# Fitting a helical minibinder to a bacterial GAF domain protein

A phenylalanine sits on one helix of our target, a bacterial GAF domain-containing protein, offering an oily ring in a site rich in glutamates and other polar side chains. Facing it is a 72-residue minibinder that makes contact through two helices.

Target sequence: MKEKQLDSLLENINYEISILANTSAFIKQEFEDVSWAGFYLNQNKQLILGPFQGLIACTSIPFNKGVCGACATSRKTICVENVHEFPGHIACDSASNSEIVIPIIIDDDLYGVLDLDSTSFNRFKKDDQIILEKLVATLVKHLKRFKC

Starting binder: GKSLEELIPELWDAVERAKASKDPRVQAALQRFIIRLIDLTRRGERAKSREELERAKREIEELIALIRRALA

A model of the two together, with the target as the first chain:
């Protein structure tokens, strides 16, 4: 089970940035047909590129812009079957055709977002959303170790 | 031989025993055991041929033996 694998992987990591880095690598290697997996972190109400796997990406995304910005504002998972039909889409990766973005909420604060892209359309289904949200919950558990 | 579905729980049992070990050498190796478990589980589940599957199963058996020896 992916939650148990991630939980075990992160249990002995003592650096916040390494927790994010290995979570992005875990997702990229464990989910087929994902071209990009990574984090945008909330810095002064804008999303700044965090650890990721994939091609070169945009370094900042405003709230309310693109799928990531919309997720940051709404604080709800956004799953897009075709990114080219998403209003305000930011084309940081022109090969991306579908995307899922999951908010990372710690104690009612937006920590950032987890972003996955695929070169396939409609890559992310309800079952993918369910497991990815569980993985984010696992990640939050470990990130909390670095909060006062 | 054992199936992948039999070997993966056995590998998890070995890893859980390693997590509980008080031996500092086991604790120092634990992350590598877990990384290897994740890799081998994926390779076994995604094997495209009998050869790939049997190689993954052999490597899982070797990892189980390695962990058990470290715990002895």
């Amino acid at each position: 089970m992916k939650e148990k694998q991630l939980d075990s992987l992160l249990e002995n990591i003592n650096y916040e940035i390494s927790i994010l880095a290995n979570t992005s690598a875990f997702i990229k290697q464990e989910f087929e047909d994902v071209s990009w997996a990574g984090f945008y972190l909330n810095q002064n109400k804008q999303l700044i590129l965090g650890p990721f796997q994939g091609l070169i990406a945009c370094t900042s995304i405003p709230f309310n812009k693109g799928v990531c910005g919309a997720c940051a504002t709404s604080r709800k998972t956004i799953c897009v079957e075709n990114v080219h039909e998403f209003p305000g889409h930011i084309a940081c990766d022109s090969a991306s055709n579908s995307e899922i973005v999951i908010p990372i909420i710690i104690d009612d604060d937006l920590y950032g977002v987890l972003d996955l892209d695929s070169t396939s359309f409609n890559r992310f289904k309800k079952d993918d959303q369910i497991i990815l949200e569980k993985l984010v919950a696992t990640l939050v558990k470990h990130l909390k170790r670095f909060k006062c | 031989g054992k199936s992948l579905e039999e070997l993966i729980p056995e590998l998890w049992d070995a890893v859980e025993r390693a997590k509980a070990s008080k031996d500092p050498r086991v604790q120092a190796a634990l992350q590598r055991f877990i990384i290897r478990l994740i890799d081998l589980t994926r390779r076994g589940e995604r094997a495209k041929s009998r050869e790939e599957l049997e190689r993954a199963k052999r490597e899982i058996e070797e990892l189980i033996a390695l962990i058990r020896r470290a715990l002895a």

Every structure here is predicted, and every effect comes from a computed assessment of the interface, not an experiment. Mutations are always in the binder, and each mutant is built on and compared with the working design, the best so far.

## Helix 2 and the hydrophobic patch

Q: What does L30R+I38N+R42N do? On binder helix 2, Leu30 grazes target Asn12, Ile38 rests against target Gln5, Phe26 and Glu30, and Arg42 meets target Gln29 and forms a salt bridge with Glu30.

A: Predicted binding is sharply reduced, with no reliable bound pose. Losing a hydrophobic contact and a charge pair together is a plausible cause.

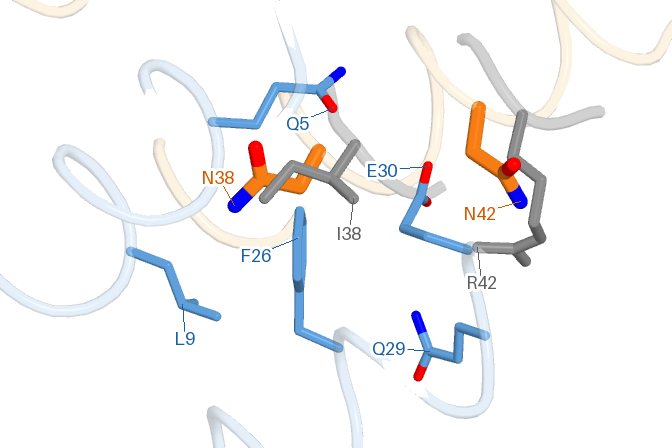
I38N and R42N near target Gln5, Leu9, Phe26, Gln29 and Glu30, with old side chains gray, new ones orange and target residues blue. Here and below, any dashes link polar atoms that lie close in one sampled model; the text follows the consensus of the predictions, so the two can differ.

Q: How about K19R+I35R+I38L? Besides Ile38, this changes Ile35, which brushes target Leu9, and helix 1's Lys19, which hydrogen-bonds to target Ser8 and pairs with Glu11.

A: The predicted loss is large, and the binder's placement becomes uncertain. Arginine may be a poor neighbor for the target's oily Leu9.

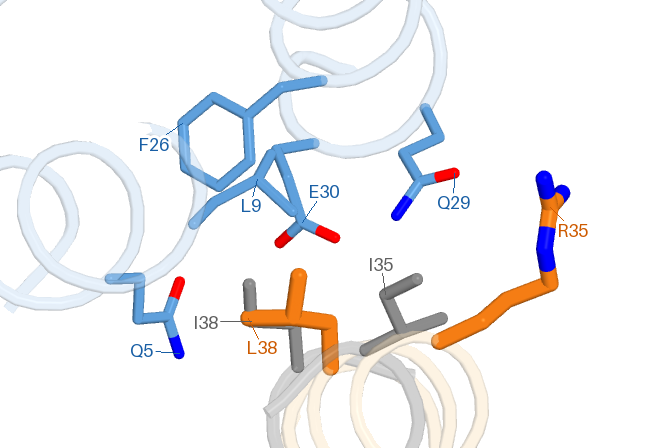
I38L and I35R, overlaid on the earlier pose, near target Leu9 and Phe26.

Q: What follows from L30I+I34L+I38R+R46K? The binder's Ile34 lies against target Ser8. Its Arg46 pairs with target Glu32 and hydrogen-bonds to the Glu30 backbone, but sits near the target's like-charged Lys2.

A: The predicted effect is strongly negative. No dependable complex emerges, perhaps because position 38 brings a charge to a hydrophobic patch.

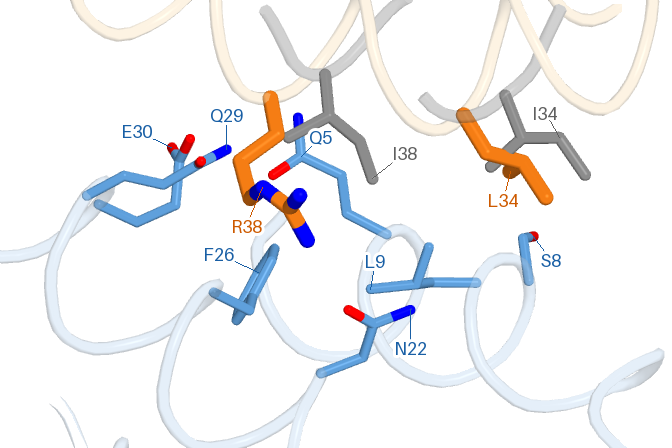
I38R and I34L, overlaid on the earlier pose, near target Ser8, Leu9 and Phe26.

## The tryptophan on helix 1

Q: And W12Q+R42Y+R46Y? The binder's Trp12 covers target Lys4, Gln5 and Ser8, while the two arginines pair with target Glu30 and Glu32.

A: This is expected to hurt badly, and it yields no trustworthy pose. Giving up a broad ring along with both arginines probably removes too much.

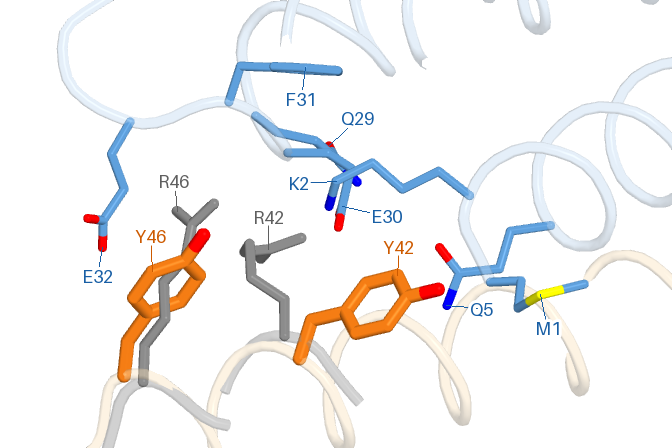
R42Y and R46Y, overlaid on the earlier pose, near target Gln29, Glu30 and Glu32.

Q: What happens with E6Q+P9A+W12L? Of these helix 1 residues, only Trp12 touches the target consistently.

A: Predicted binding is greatly reduced, leaving the pose unresolved. Leucine may not replace the ring's flat surface, although the other mutations could alter the helix itself.

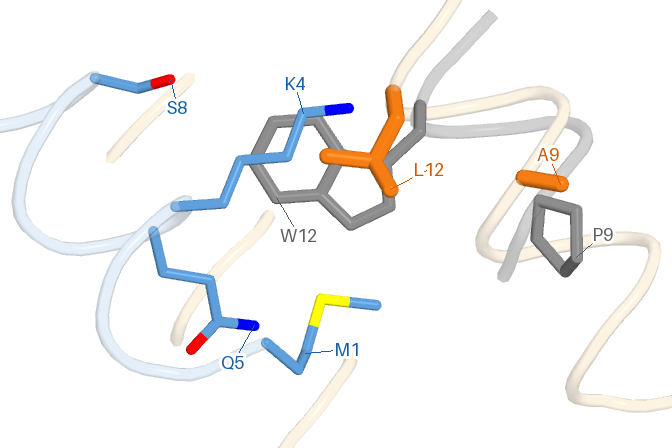
W12L and P9A near target Met1, Lys4, Gln5 and Ser8.

Q: How does W12Q+E16T+T41L fare? Alongside Trp12, it changes Glu16 and Thr41, which skim target Lys4 and Gln5, respectively.

A: It brings a large predicted loss and no settled interface. Trp12 is the common thread in these three mutants, which suggests that it matters without isolating its role.

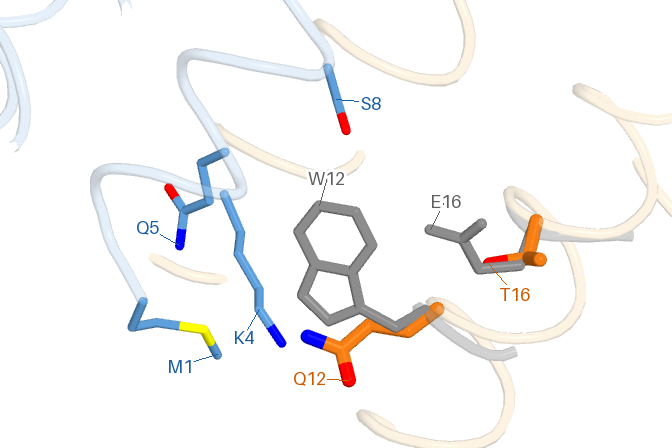
W12Q and E16T near target Met1, Lys4, Gln5 and Ser8.

## Along the face of helix 2

Q: What comes of E16R+I38V+R46L? Glu16 lies by target Lys4, Ile38 by target Phe26, and Arg46 by target Glu32.

A: The predicted effect is very negative, with no clear docking. Possible causes include repulsion from target Lys4 and valine's shorter reach.

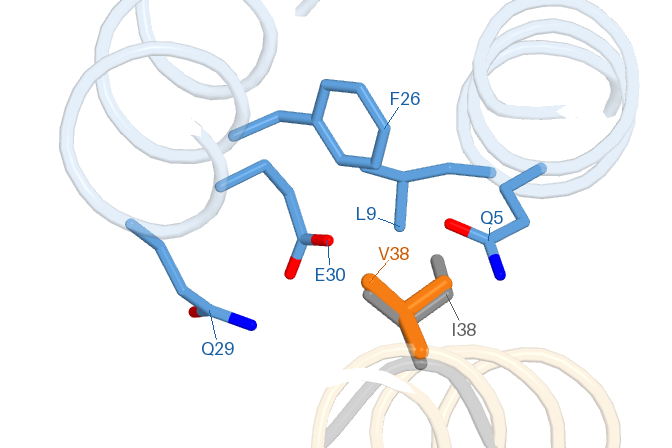
I38V near target Gln5, Leu9, Phe26 and Glu30.

Q: What about W12L+L37I+I38V+R46I? Leu37 only brushes target Gln5, whereas Trp12, Ile38 and Arg46 span the site from target Lys4 to Glu32.

A: Predicted binding is much reduced, and the pose is unreliable. Shrinking side chains on both helices may leave too little surface in contact.

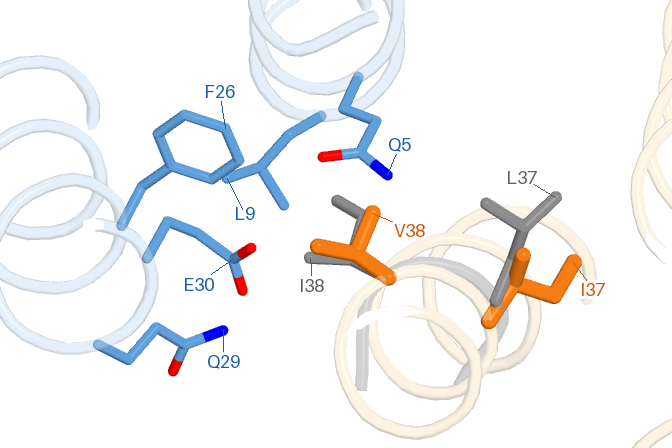
I38V and L37I, overlaid on the earlier pose, near target Gln5, Leu9 and Phe26.

Q: Where does L30K+I34Q+I35E+R42V lead? The first three residues face target Asn12, Ser8 and Leu9, respectively, and Arg42 pairs with target Glu30.

A: To a heavy predicted loss, without a credible complex. Making a hydrophobic strip polar probably raises the cost of burying it, and valine cannot form a salt bridge.

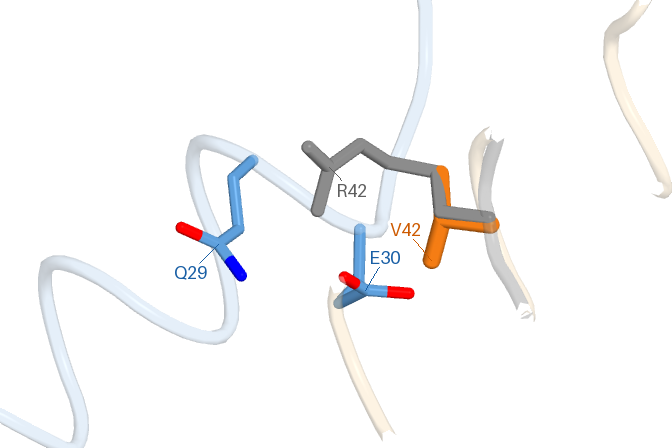
R42V, overlaid on the earlier pose, near target Gln29 and Glu30.

Q: What is the effect of L30I+L37F+R42K? The leucines lightly touch target Asn12 and Gln5, and Arg42 meets target Gln29 and Glu30.

A: Though every charge is kept, this is expected to hurt greatly, and the placement is uncertain. Lysine may not reproduce arginine's forked hydrogen bonding, or phenylalanine may crowd its neighbors.

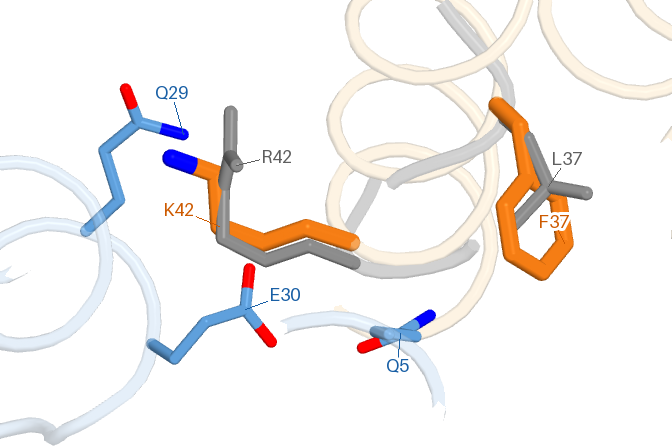
R42K and L37F near target Gln5, Gln29 and Glu30.

Q: And E16R+L30I+I34R+I38F? Glu16 and Leu30 make glancing contacts, while Ile34 and Ile38 sit on target Ser8 and the Phe26 patch.

A: Predicted binding is steeply reduced, with no convincing pose. The middle of the interface may lack room for these larger side chains.

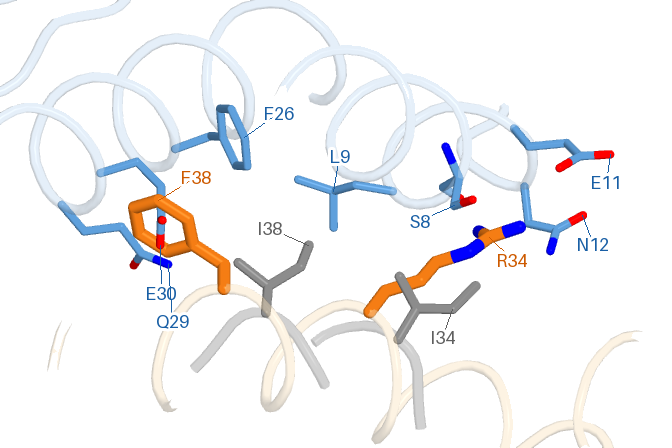
I38F and I34R, overlaid on the earlier pose, near target Ser8, Leu9 and Phe26.

## The charged edges

Q: What does K2R+E16D+R43M+R46W do? The binder's Lys2, in a loop, and Arg43, on helix 2, have no lasting target contact. Glu16 grazes target Lys4, and Arg46 pairs with target Glu32.

A: The predicted loss is large, and no pose can be trusted. The contacts do not reveal which mutation is responsible.

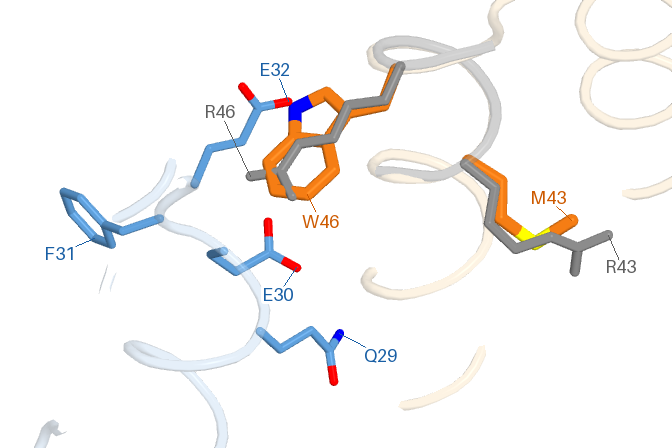
R46W and R43M near target Gln29, Glu30, Phe31 and Glu32.

Q: How about E16D+L30R+R46W? Glu16 and Leu30 skim target Lys4 and Asn12, and Arg46 engages target Glu30 and Glu32.

A: Predicted binding is improved, and this becomes the working design. Asp16 forms a salt bridge with target Lys4, Arg30 hydrogen-bonds to target Asn12, and Trp46 lies across target Glu30, Phe31 and Glu32. Firmer polar contacts may contribute, as may removing a positive charge near target Lys2. Yet each of these mutations also appears in an earlier losing mutant, so the combination seems to matter.

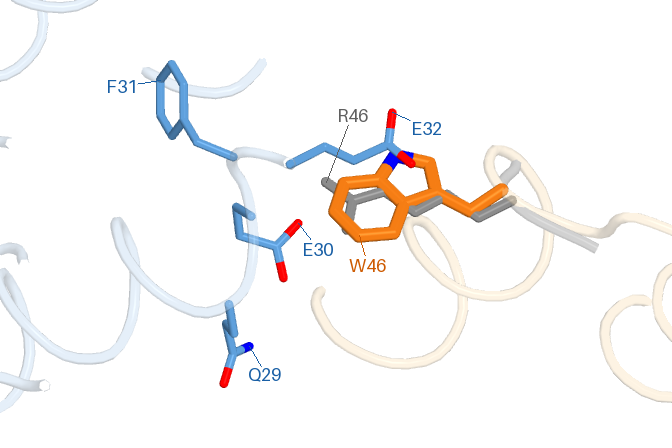
R46W near target Gln29, Glu30, Phe31 and Glu32.

## Around target Ser8 and Asn12

Q: What follows from D16W+K19Y+I34T+W46N? Asp16 and Lys19 pair with target Lys4 and Glu11, Ile34 now contacts target Ser8 and Leu9, and Trp46 covers target Glu30 through Glu32.

A: The predicted effect is strongly negative, with no reliable arrangement. Removing charge pairs while trimming nonpolar surface probably weakens several places at once.

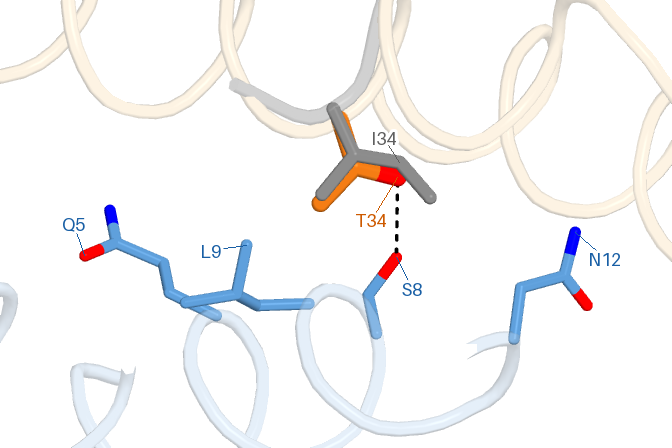
I34T near target Gln5, Ser8, Leu9 and Asn12.

Q: How does K19I+I34V+T41W+R42K fare? Lys19 and Ile34 share target Ser8, and Thr41 brushes target Gln5. Arg42 pairs with target Glu30 and hydrogen-bonds to the Gln29 backbone.

A: Predicted binding is far reduced, and the docking is unclear. As with the earlier R42K mutant, charge alone may not suffice, but a smaller residue at 34 or a bulkier one at 41 could also be responsible.

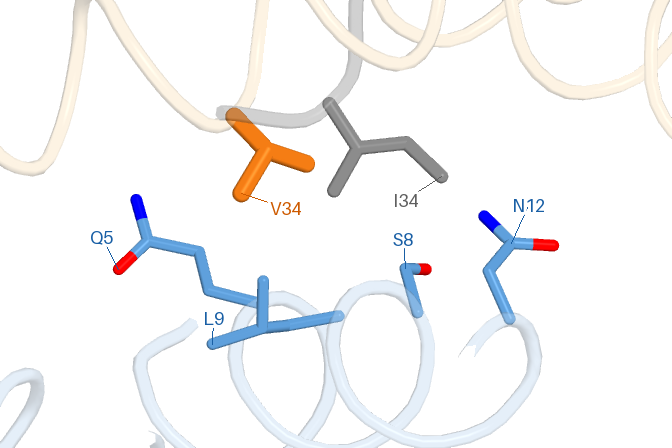
I34V, overlaid on the earlier pose, near target Ser8, Leu9 and Asn12.

Q: What happens with V15F+K19Q+Q31L+F33W? Val15 and Phe33 make no consistent target contact, Lys19 engages target Ser8 and Glu11, and Gln31 grazes target Leu9, Asn12 and Ile13.

A: The predicted gain is large, and all four mutations join the working design. Gln19 hydrogen-bonds to target Asn12, Leu31 rests against that same residue, and Phe15 lightly touches it and target Ser8. Trp33 has no persistent target contact. Surrounding the asparagine with polar partners and nonpolar cover may outweigh the lost salt bridge, though no single mutation can take the credit.

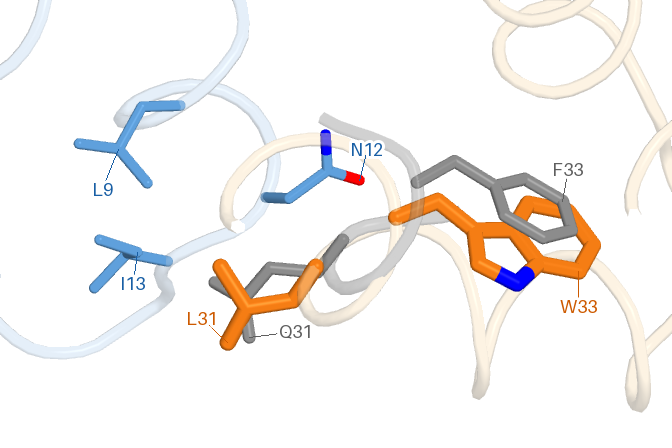
Q31L and F33W near target Leu9, Asn12 and Ile13.

Q: What about F15A+L31G+I38T+R42L? Phe15 and Leu31 border target Asn12, Ile38 contacts target Gln5, Leu9, Phe26 and Glu30, and Arg42 pairs with that glutamate.

A: This is expected to hurt severely, and it leaves no dependable pose. Lost packing and a lost salt bridge are likely reasons, and glycine may also loosen helix 2.

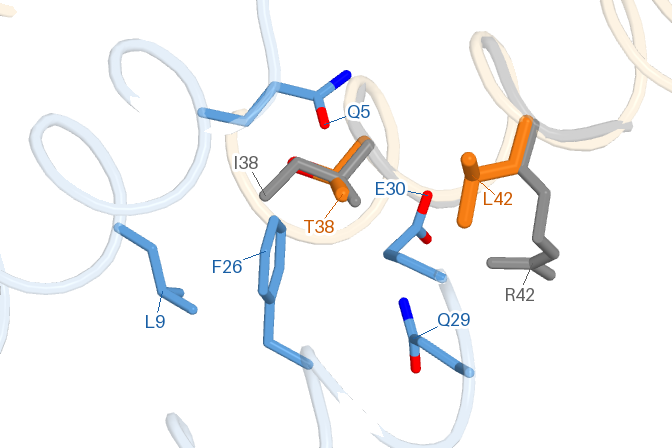
I38T and R42L, overlaid on the earlier pose, near target Leu9, Phe26 and Glu30.

Q: What does F15V+Q19K+R30L do? It restores starting residues where Phe15 skims target Ser8 and Asn12, and where Gln19 and Arg30 hydrogen-bond to target Asn12.

A: Predicted binding is reduced, so the working design stays. Val15 loses steady contact, Lys19 bonds to target Ser8 instead, and Leu30 simply leans on target Asn12. This suggests that hydrogen bonds to the asparagine are useful, although the missing ring may count too.

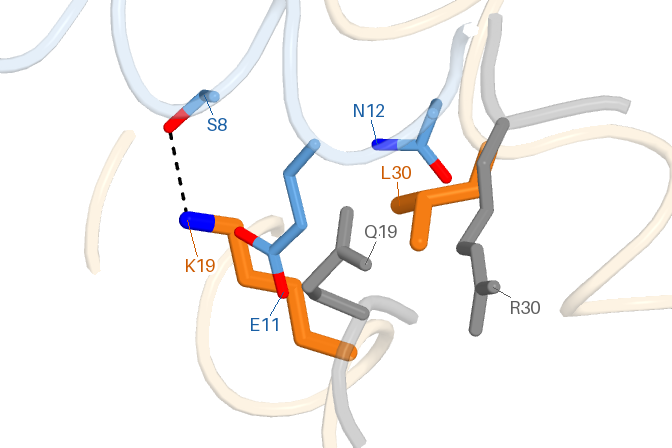
Q19K and R30L near target Ser8, Glu11 and Asn12.

## The whole interface

The best design carries V15F+E16D+K19Q+L30R+Q31L+F33W+R46W. Its predicted binding is greatly improved over the start, and its interface is modelled with confidence.

Final binder: GKSLEELIPELWDAFDRAQASKDPRVQAARLRWIIRLIDLTRRGEWAKSREELERAKREIEELIALIRRALA

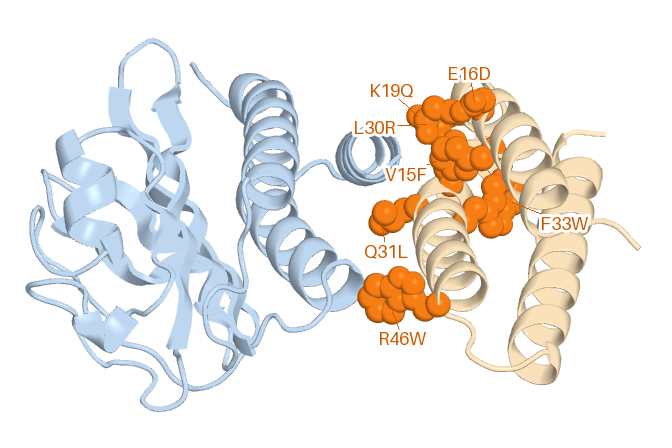
The final complex, with the target pale blue, the binder pale orange and side chains that differ from the start as orange spheres.

The predictions favor a hydrophobic center on the binder: a broad ring at position 12 over target Lys4, Gln5 and Ser8, isoleucine at 34 against target Ser8 and Leu9, and isoleucine at 38 on the target's Leu9 and Phe26 patch. Around it, they favor aspartate at 16 for target Lys4, arginine at 42 for target Glu30 and, in this combination, tryptophan at 46 over target Glu30 and Glu32. Target Asn12 appears best served by hydrogen-bonding side chains at 19 and 30, with leucine at 31 alongside.

They disfavor combinations that shrink the binder's Trp12, bring charge or polarity to 34, 35 or 38, or replace Arg42. Even conservative swaps at 34, 38 and 42 occur only in mutants with large predicted losses, though none is tested alone.